# Reshaping an antibody against the ribonuclease P protein

The target is the ribonuclease P protein component from Actinomycetes: MPGESTPPTRAGFVVSKAVGGAVVRNKVKRRLRHLMRERVALLSPGSLVVVRALPGAGDADHAQLARDLDAALERLLGGGAR

The starting antibody Fv, numbered sequentially along its heavy (H:) and light (L:) chains, is: VH: QVQLQESGPGLVKPSETLSLTCTVSGFSNKHFAVHWVRQAPGKGLEWLGVISGYGSTTYNTPFTSRLTISVDTSKNQFSLKLSSVTAADTAVYYCARVAFGENVHWGQGTLVTVSS VL: EIVLTQSPDFQSVTPKEKVTITCRASQSDDIYLHWYQQKPDQSPKLLIKHANTLASGIPSRFSGSGSGTDFTLTINSLEAEDAATYYCQQSDGGVWTFGQGTKLEIK

Modelled complex:
Amino acid sequence: MPGESTPPTRAGFVVSKAVGGAVVRNKVKRRLRHLMRERVALLSPGSLVVVRALPGAGDADHAQLARDLDAALERLLGGGAR
Amino acid sequence: QVQLQESGPGLVKPSETLSLTCTVSGFSNKHFAVHWVRQAPGKGLEWLGVISGYGSTTYNTPFTSRLTISVDTSKNQFSLKLSSVTAADTAVYYCARVAFGENVHWGQGTLVTVSS
Amino acid sequence: EIVLTQSPDFQSVTPKEKVTITCRASQSDDIYLHWYQQKPDQSPKLLIKHANTLASGIPSRFSGSGSGTDFTLTINSLEAEDAATYYCQQSDGGVWTFGQGTKLEIK
């Protein structure tokens, strides 16, 4: 809302060594950061979301990462409303 | 299914404020954004701005002084106001909803003519 | 600010032929490039998302490719209903940019 001071939604990323070497992990983290930049505006303001990349993320193409991320976000948001 | 409907006056006089409403239905949460896009006759698509279901806005730079986008969550209505219009603002105005998975739904558009 | 430049602005083509439309981004941002089709008096319709992924319900004759700053939309066997204007579109943090459009007509 114009003029309202609400902190933005923040995203953190955890890419374990099981995903691959440092180069692979940095590539996965960069891709996830790009994907989440589009999605944080869709989330409740002031939220903190942590995205954990599982083994296999280093081999996924952009579209697969996007589908997996969207499925995870939909599950989190759909299951989180209590 | 998600449906969007633009509405507003088809004719606006120069120097006045153009006011449009986009009514969005067929959804169950606020995890989406509504974009406003316009298209002058015979011209390309021009992005105006975006508002989230939670009310956060971003405007295209040329419009920041004249454009206000807002939401009334009780009515699922999204509004666009463009002040100080001229003939250059004559266009078809679209609203479009984006949700996760790049699920995009467009309204049918509404023509607004700016003329004396 | 990202500028998207399409080529050509206009193309007149024969049915059944292969058509290629290009989009060049002024900055390297290949994650959020999309393609839209717009027929006269209709709303834009999403064809390709993320440069190369077909949107739901879109015929397989449409495909997309490219990365970095250079992107291509391909129609492998043009049909009469493909006459339309095509736009590339980039999204960056929810901010949209459109190319100027490519009008495609059938000979």

Every structure and binding outcome here is a computed prediction, not a measurement.

## Step 1

What happens if we change H:Gly101 to Lys in CDR-H3 and L:Ile31 to Tyr in CDR-L1? The pair is predicted to diminish binding, so the starting design remains our baseline, the best so far.

The backbone of H:Gly101 hydrogen-bonds to target Asp70, and L:Ile31 rests against target His34. Lysine near an aspartate sounds attractive, but the variant cannot be placed reliably on the target, leaving the loss unexplained.

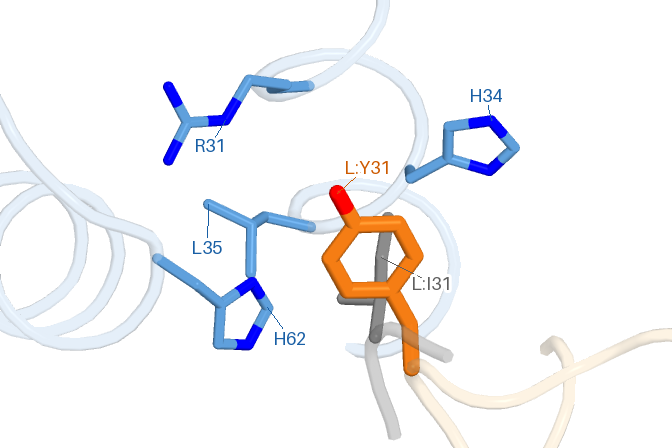
L:Ile31 to Tyr, with the old side chain gray, the new one orange, and target Arg31, His34, Leu35 and His62 blue. These views use one predicted model apiece and draw its polar contacts as dashes; only those that persist from model to model count as bonds in the text.

## Step 2

How about H:His31 to Phe in CDR-H1, with L:Ile31 to Leu? Predicted binding diminishes, and neither is kept.

H:His31 touches target Leu77 and hydrogen-bonds to the backbone of target Leu42. Phenylalanine's side chain cannot make that bond, a plausible cost, although the modelled arrangement is uncertain and the leucine could also contribute.

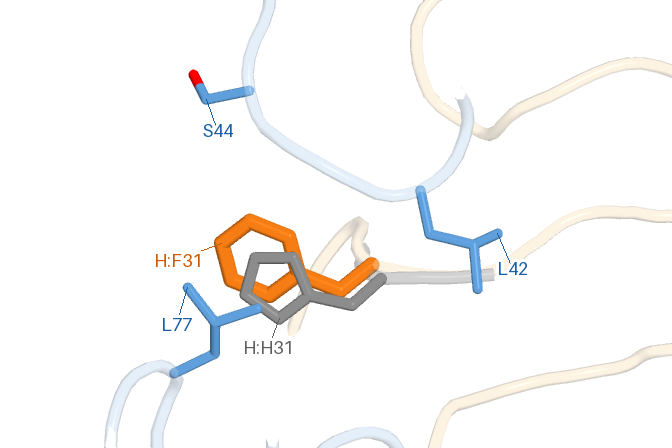
H:His31 to Phe beside target Leu42, Ser44 and Leu77.

## Step 3

What do we expect from H:His31 to Tyr, together with L:Ser91 to Lys in CDR-L3? Binding is predicted to stay about level, and the baseline stands.

Tyrosine keeps the contact with target Leu77 but loses the bond to Leu42. Lysine turns serine's hydrogen bond with target Glu38 into a salt bridge, while H:Glu102 loses its bridge to target Arg39. Gains and losses may simply cancel.

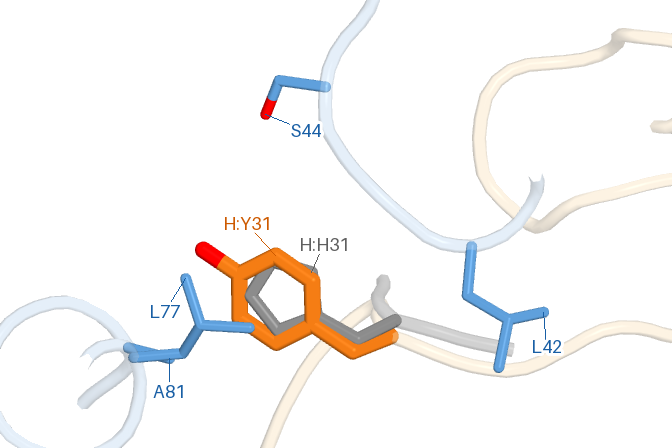
H:His31 to Tyr near target Leu42, Ser44, Leu77 and Ala81.

## Step 4

In CDR-H2, what follows from H:Ser52 to Arg and H:Gly55 to Ser? These substitutions are predicted to diminish binding and are dropped.

H:Ser52 only grazes target Ala41, and H:Gly55 has no lasting contact. Arginine might crowd the interface, or the loop might need glycine's flexibility, but there is no dependable structure to settle the matter.

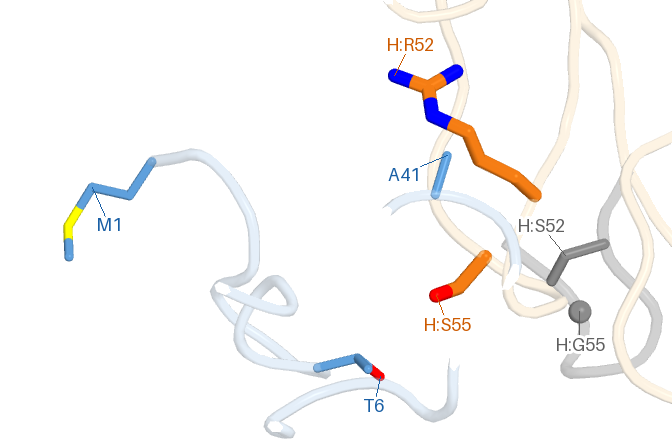
H:Ser52 to Arg and H:Gly55 to Ser, with target Met1, Thr6 and Ala41.

## Step 5

Where does H:His31 to Asn take us when paired with L:Asp92 to Tyr in CDR-L3? Modelled binding diminishes, so we keep the baseline.

L:Asp92 forms a salt bridge with target Arg37, though it also lies near the like-charged Glu38. Tyrosine removes the charge that the bridge needs. That may matter, but the variant's position is too uncertain to show what either new residue does.

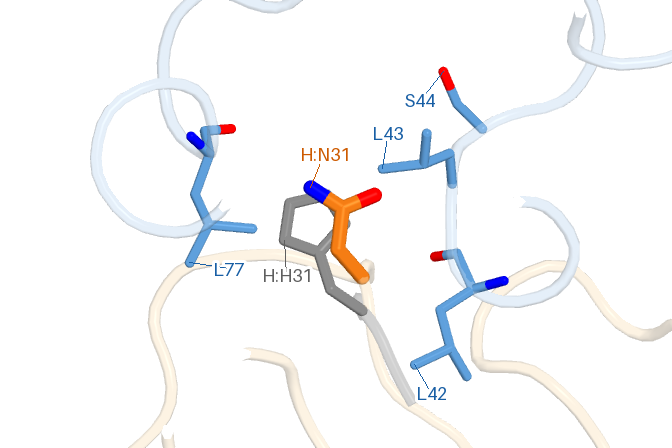
H:His31 to Asn alongside target Leu42, Leu43, Ser44 and Leu77.

## Step 6

What if two glycines gain side chains, H:Gly101 to Arg and, in CDR-L3, L:Gly93 to His? The prediction is for little change in binding, and neither is adopted.

These glycines use their backbones to hydrogen-bond to target Asp70 and Glu38, respectively. Other residues could do the same in principle, but without a trustworthy arrangement we cannot tell whether the bonds survive.

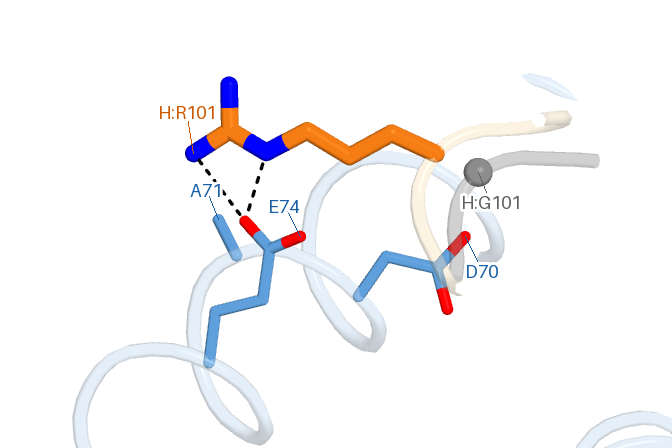
H:Gly101 to Arg near target Asp70, Ala71 and Glu74.

## Step 7

How do H:Ser52 to His, L:Ser91 to Arg and L:Gly94 to Asp add up? Predicted binding is about the same, leaving the baseline in place.

Histidine settles against target Ala41, and arginine forms a salt bridge with target Glu38. However, L:Asp92, L:Gly93 and the new L:Asp94 all lack the backbone hydrogen bonds that this stretch of CDR-L3 makes to Glu38 in the baseline. The loop seems to trade one grip for another.

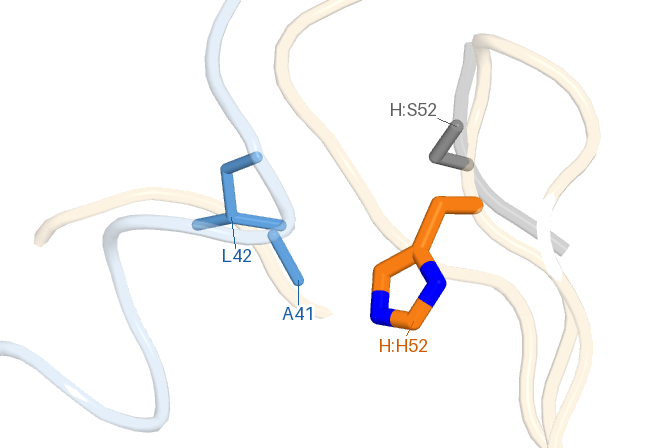
H:Ser52 to His beside target Ala41 and Leu42.

## Step 8

What comes of H:Val98 to Tyr in CDR-H3 and L:Ala51 to Asp in CDR-L2? Together they are predicted to boost binding, giving us a new baseline.

Valine scarcely reaches target Leu42, whereas the larger tyrosine lies against both Leu42 and Arg39. Aspartate brushes target His62, where alanine had no stable contact. The antibody also shifts: L:His34 and L:His50 replace L:Ser91 as hydrogen-bond partners of target Glu38, and H:His31 loses its bond to target Leu42. Fuller packing may help, but we cannot separate it from these other changes.

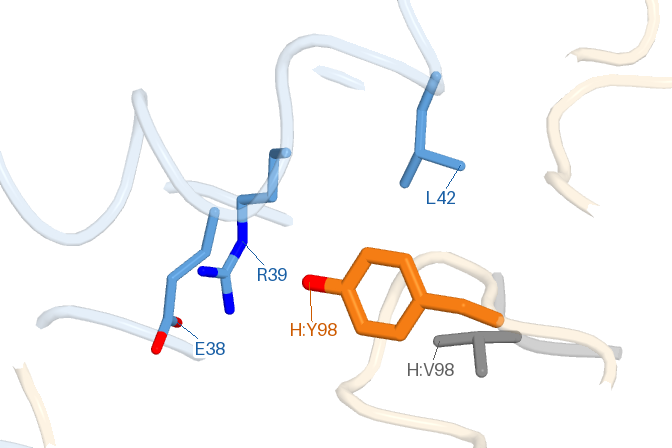
H:Val98 to Tyr with target Glu38, Arg39 and Leu42.

## Step 9

And if we now take H:Tyr98 to Met and L:Gly94 to Tyr? Binding is expected to diminish, and both are discarded.

Methionine replaces the ring lying against target Arg39 and Leu42, while tyrosine adds bulk where glycine skims target Arg37 and Ala41. Lost packing or crowding could be responsible; no reliable complex emerges to distinguish them.

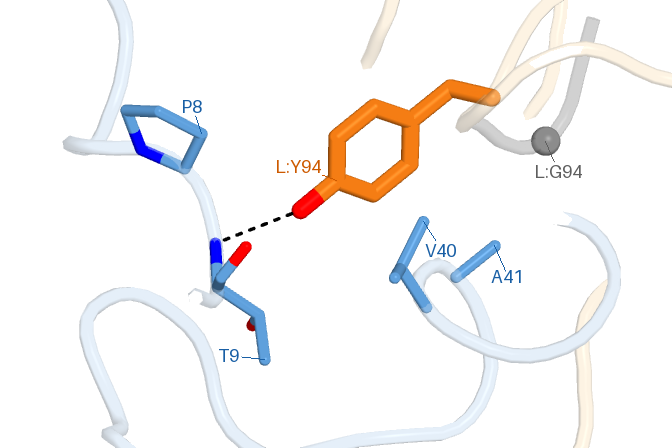
L:Gly94 to Tyr near target Pro8, Thr9, Val40 and Ala41.

## Step 10

What would you guess for H:Gly101 to Ala, L:Ser91 to Arg and L:Gly93 to Ile? Computed binding holds roughly steady, so the baseline does too.

Each newcomer repeats its predecessor's role. Alanine keeps the backbone bond to target Asp70, arginine leans on target Glu38, and isoleucine keeps a bond between its own backbone and that of target Arg37. Backbone contacts can survive quite different side chains.

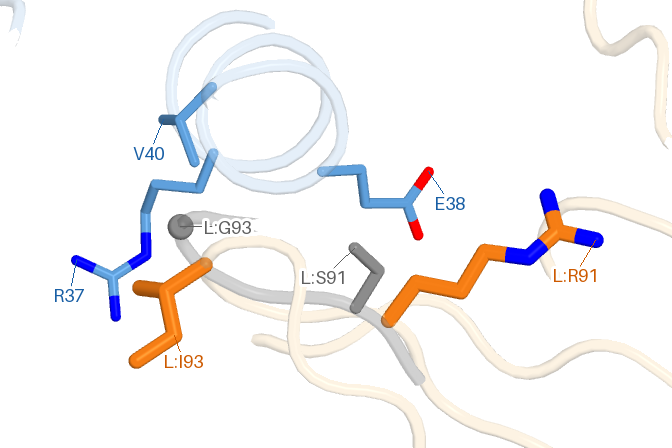
L:Gly93 to Ile and L:Ser91 to Arg, with target Arg37, Glu38 and Val40.

## Step 11

Which way do H:Gly101 to His and, in CDR-L1, L:Tyr32 to Pro move the design? They boost predicted binding, and both enter the baseline.

Histidine retains the backbone bond to target Asp70, packs against that residue, and hydrogen-bonds to Glu74 one helical turn away. Its polar ring seems well suited to this acidic patch. Proline still touches target His62 but gives up tyrosine's hydrogen bond to it, along with contacts to target Arg31, His34, Leu35 and Glu38. Elsewhere, H:His31 regains its bond to target Leu42. The credit belongs to the pair, since neither is tested alone.

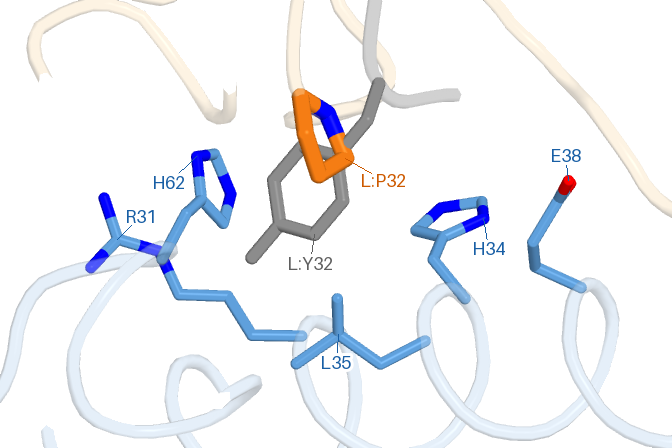
L:Tyr32 to Pro among target Arg31, His34, Leu35, Glu38 and His62.

## Step 12

What about H:Thr57 to Gln in CDR-H2, L:Ile31 to Asn in CDR-L1 and L:His50 to Ser in CDR-L2? This trio is predicted to diminish binding and is set aside.

Glutamine, like threonine, makes no persistent contact. Asparagine adds a hydrogen bond to target His34, while the small serine keeps target His62 and Ala63 but loses Ala66. Reduced packing along that helix may outweigh the added bonding.

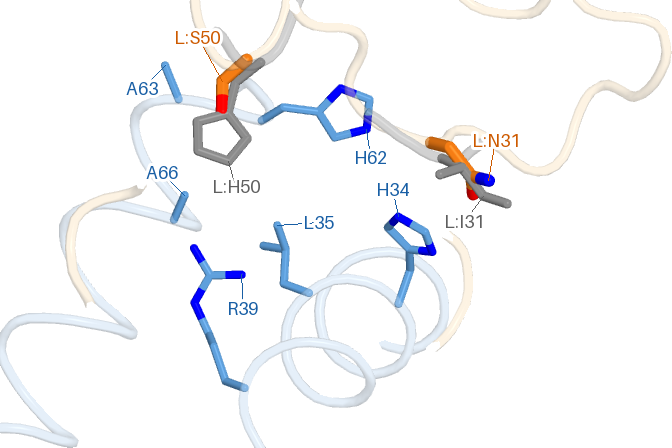
L:His50 to Ser and L:Ile31 to Asn, with target residues including His34, His62, Ala63 and Ala66.

## Step 13

How does the design respond to H:Tyr98 to Ser and L:Asp51 to Ala? Its predicted binding diminishes, so tyrosine and aspartate stay.

In the current baseline, tyrosine presses against target Glu38 and Leu42; serine hardly reaches Leu42. Alanine loses aspartate's hydrogen bond to target His62, and L:Asp30 loses its bond there too. As in step 8, these two positions matter jointly, with their shares unknown.

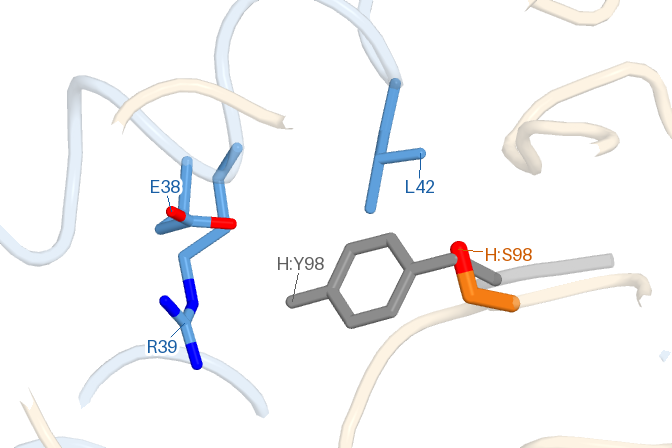
H:Tyr98 to Ser beside target Glu38, Arg39 and Leu42.

## Step 14

What is the effect of H:Ser56 to Gln in CDR-H2 with H:Phe100 to Leu in CDR-H3? Modelled binding is essentially unchanged, and we retain the baseline.

Glutamine reaches target Pro45, where serine had no regular contact. Leucine loses target Leu77 but preserves phenylalanine's contacts with Arg39, Leu42, Asp70, Leu73 and Glu74. A smaller hydrophobic side chain appears to do most of the same work.

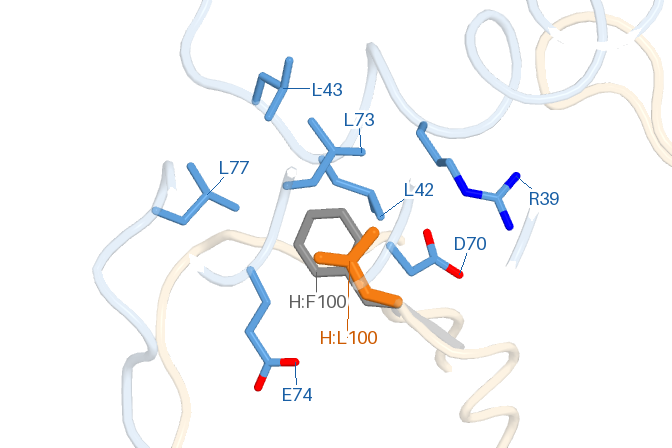
H:Phe100 to Leu among target residues including Arg39, Leu42, Leu73 and Leu77.

## Step 15

Where do H:His31 to Leu and, in CDR-H2, H:Tyr54 to Val leave us? They are predicted to diminish binding sharply and are rejected.

Leucine still touches target Leu77 but cannot hydrogen-bond to the Leu42 backbone. Tyrosine spans the target loop of Leu43, Ser44 and Pro45, whereas valine reaches only Pro45. Weakening two neighbouring holds at once may explain the size of the drop.

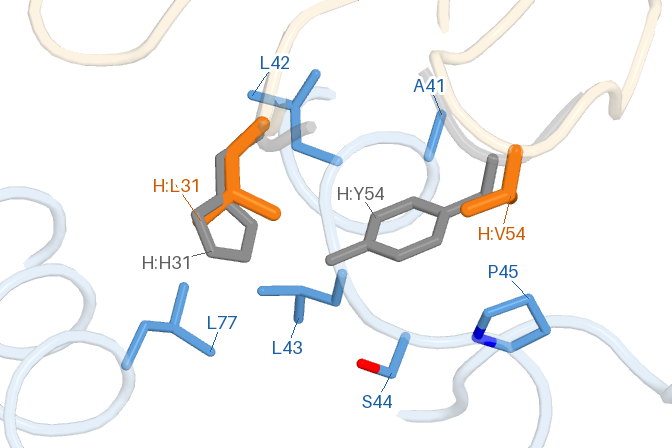
H:Tyr54 to Val and H:His31 to Leu, with target Ala41 through Pro45 and Leu77.

## Step 16

What happens when H:His31 to Asn and L:Ile31 to Tyr accompany L:Thr53 to Glu in CDR-L2? The combination is predicted to boost binding and becomes the baseline.

Asparagine's amide preserves the bond to the target Leu42 backbone, and the Leu77 contact remains. Tyrosine, like isoleucine, rests on target His34. Where threonine just grazed target Ala63, glutamate packs against it and forms a salt bridge with Arg67. That bridge is a plausible contributor, though it is not isolated. Notice that the other two substitutions belonged to losing pairs in steps 1 and 5: a combination's result need not hold for each member.

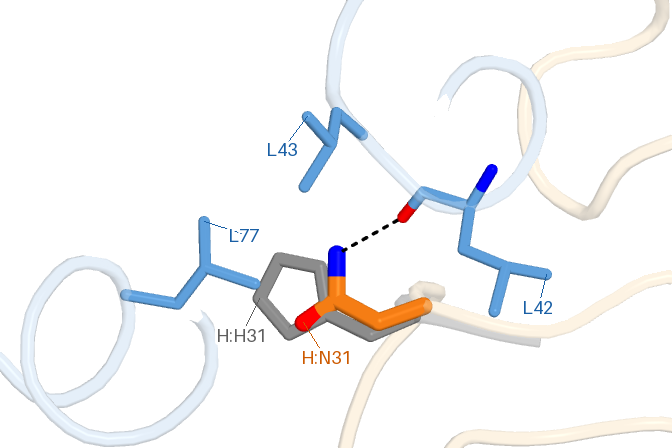
H:His31 to Asn next to target Leu42, Leu43 and Leu77.

## Step 17

How does H:Phe100 to Leu fare alongside H:Val104 to Ile, also in CDR-H3? Predicted binding scarcely moves, and the baseline stays.

Leucine again loses only target Leu77, and neither H:Val104 nor its replacement engages the target consistently. With step 14, this suggests that leucine is tolerated here without offering an advantage.

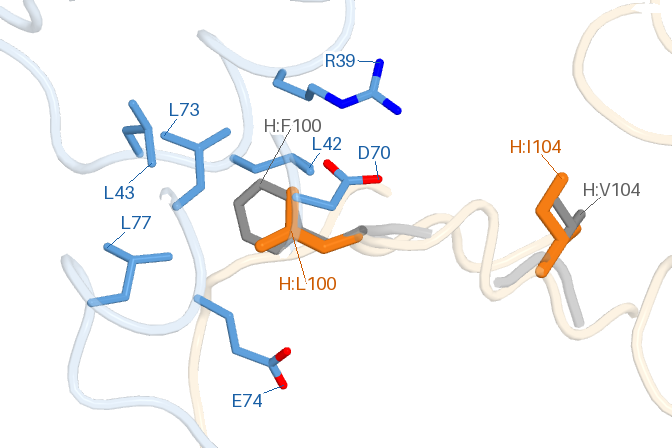
H:Phe100 to Leu and H:Val104 to Ile, with target residues including Leu42, Asp70, Leu73 and Leu77.

## What does this target want from a binder?

The best design comes from step 16 and carries forward the substitutions of steps 8 and 11. Together, these changes are predicted to boost binding greatly over the start, with moderate confidence in the modelled interface.

Its sequence is: VH: QVQLQESGPGLVKPSETLSLTCTVSGFSNKNFAVHWVRQAPGKGLEWLGVISGYGSTTYNTPFTSRLTISVDTSKNQFSLKLSSVTAADTAVYYCARYAFHENVHWGQGTLVTVSS VL: EIVLTQSPDFQSVTPKEKVTITCRASQSDDYPLHWYQQKPDQSPKLLIKHDNELASGIPSRFSGSGSGTDFTLTINSLEAEDAATYYCQQSDGGVWTFGQGTKLEIK

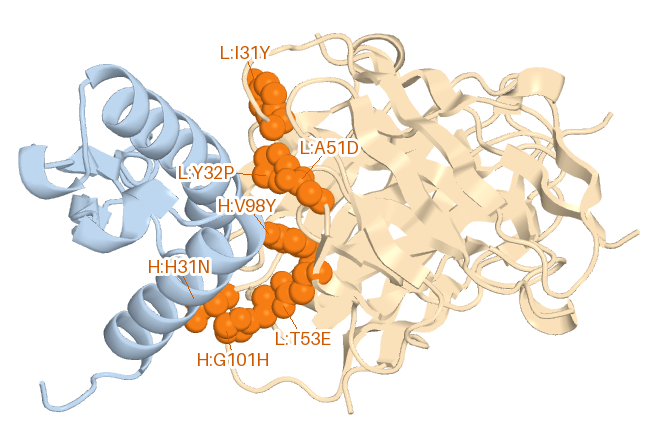
The whole final complex, with the target pale blue, the binder pale orange and side chains that differ from the start as orange spheres.

On the heavy chain, the predictions favor substantial hydrophobic side chains around target Leu42, Leu73 and Leu77, supplied by H:Tyr98 and H:Phe100, with leucine an acceptable stand-in for the latter. H:Tyr54 provides a broad ring across the adjoining target loop. Polar partners flank this patch: H:Asn31, or histidine, bonds to the target Leu42 backbone, H:His101 meets target Asp70 and Glu74, and H:Glu102 pairs with target Arg39.

On the light chain, they favor acidic side chains facing the target's helices. L:Asp30, L:Glu53 and L:Asp92 pair with target Arg31, Arg67 and Arg37, respectively, and L:Asp51 bonds to target His62. L:Tyr31, L:Pro32 and L:His50 supply packing, while the small L:Ser91, L:Gly93 and L:Gly94 hold target Glu38 through hydrogen bonds. Combinations that replace L:Ser91 with a positive residue bring no predicted gain.

The predictions argue against shrinking H:Tyr54, H:Tyr98 or L:His50, and against removing the acids L:Asp51 or L:Asp92. Arginine in place of H:Ser52 and tyrosine in place of L:Gly94 are also suspect. Each warning comes from substitutions made together, and the strongest is against losing the H:Tyr54 ring and the hydrogen bond to target Leu42 at the same time.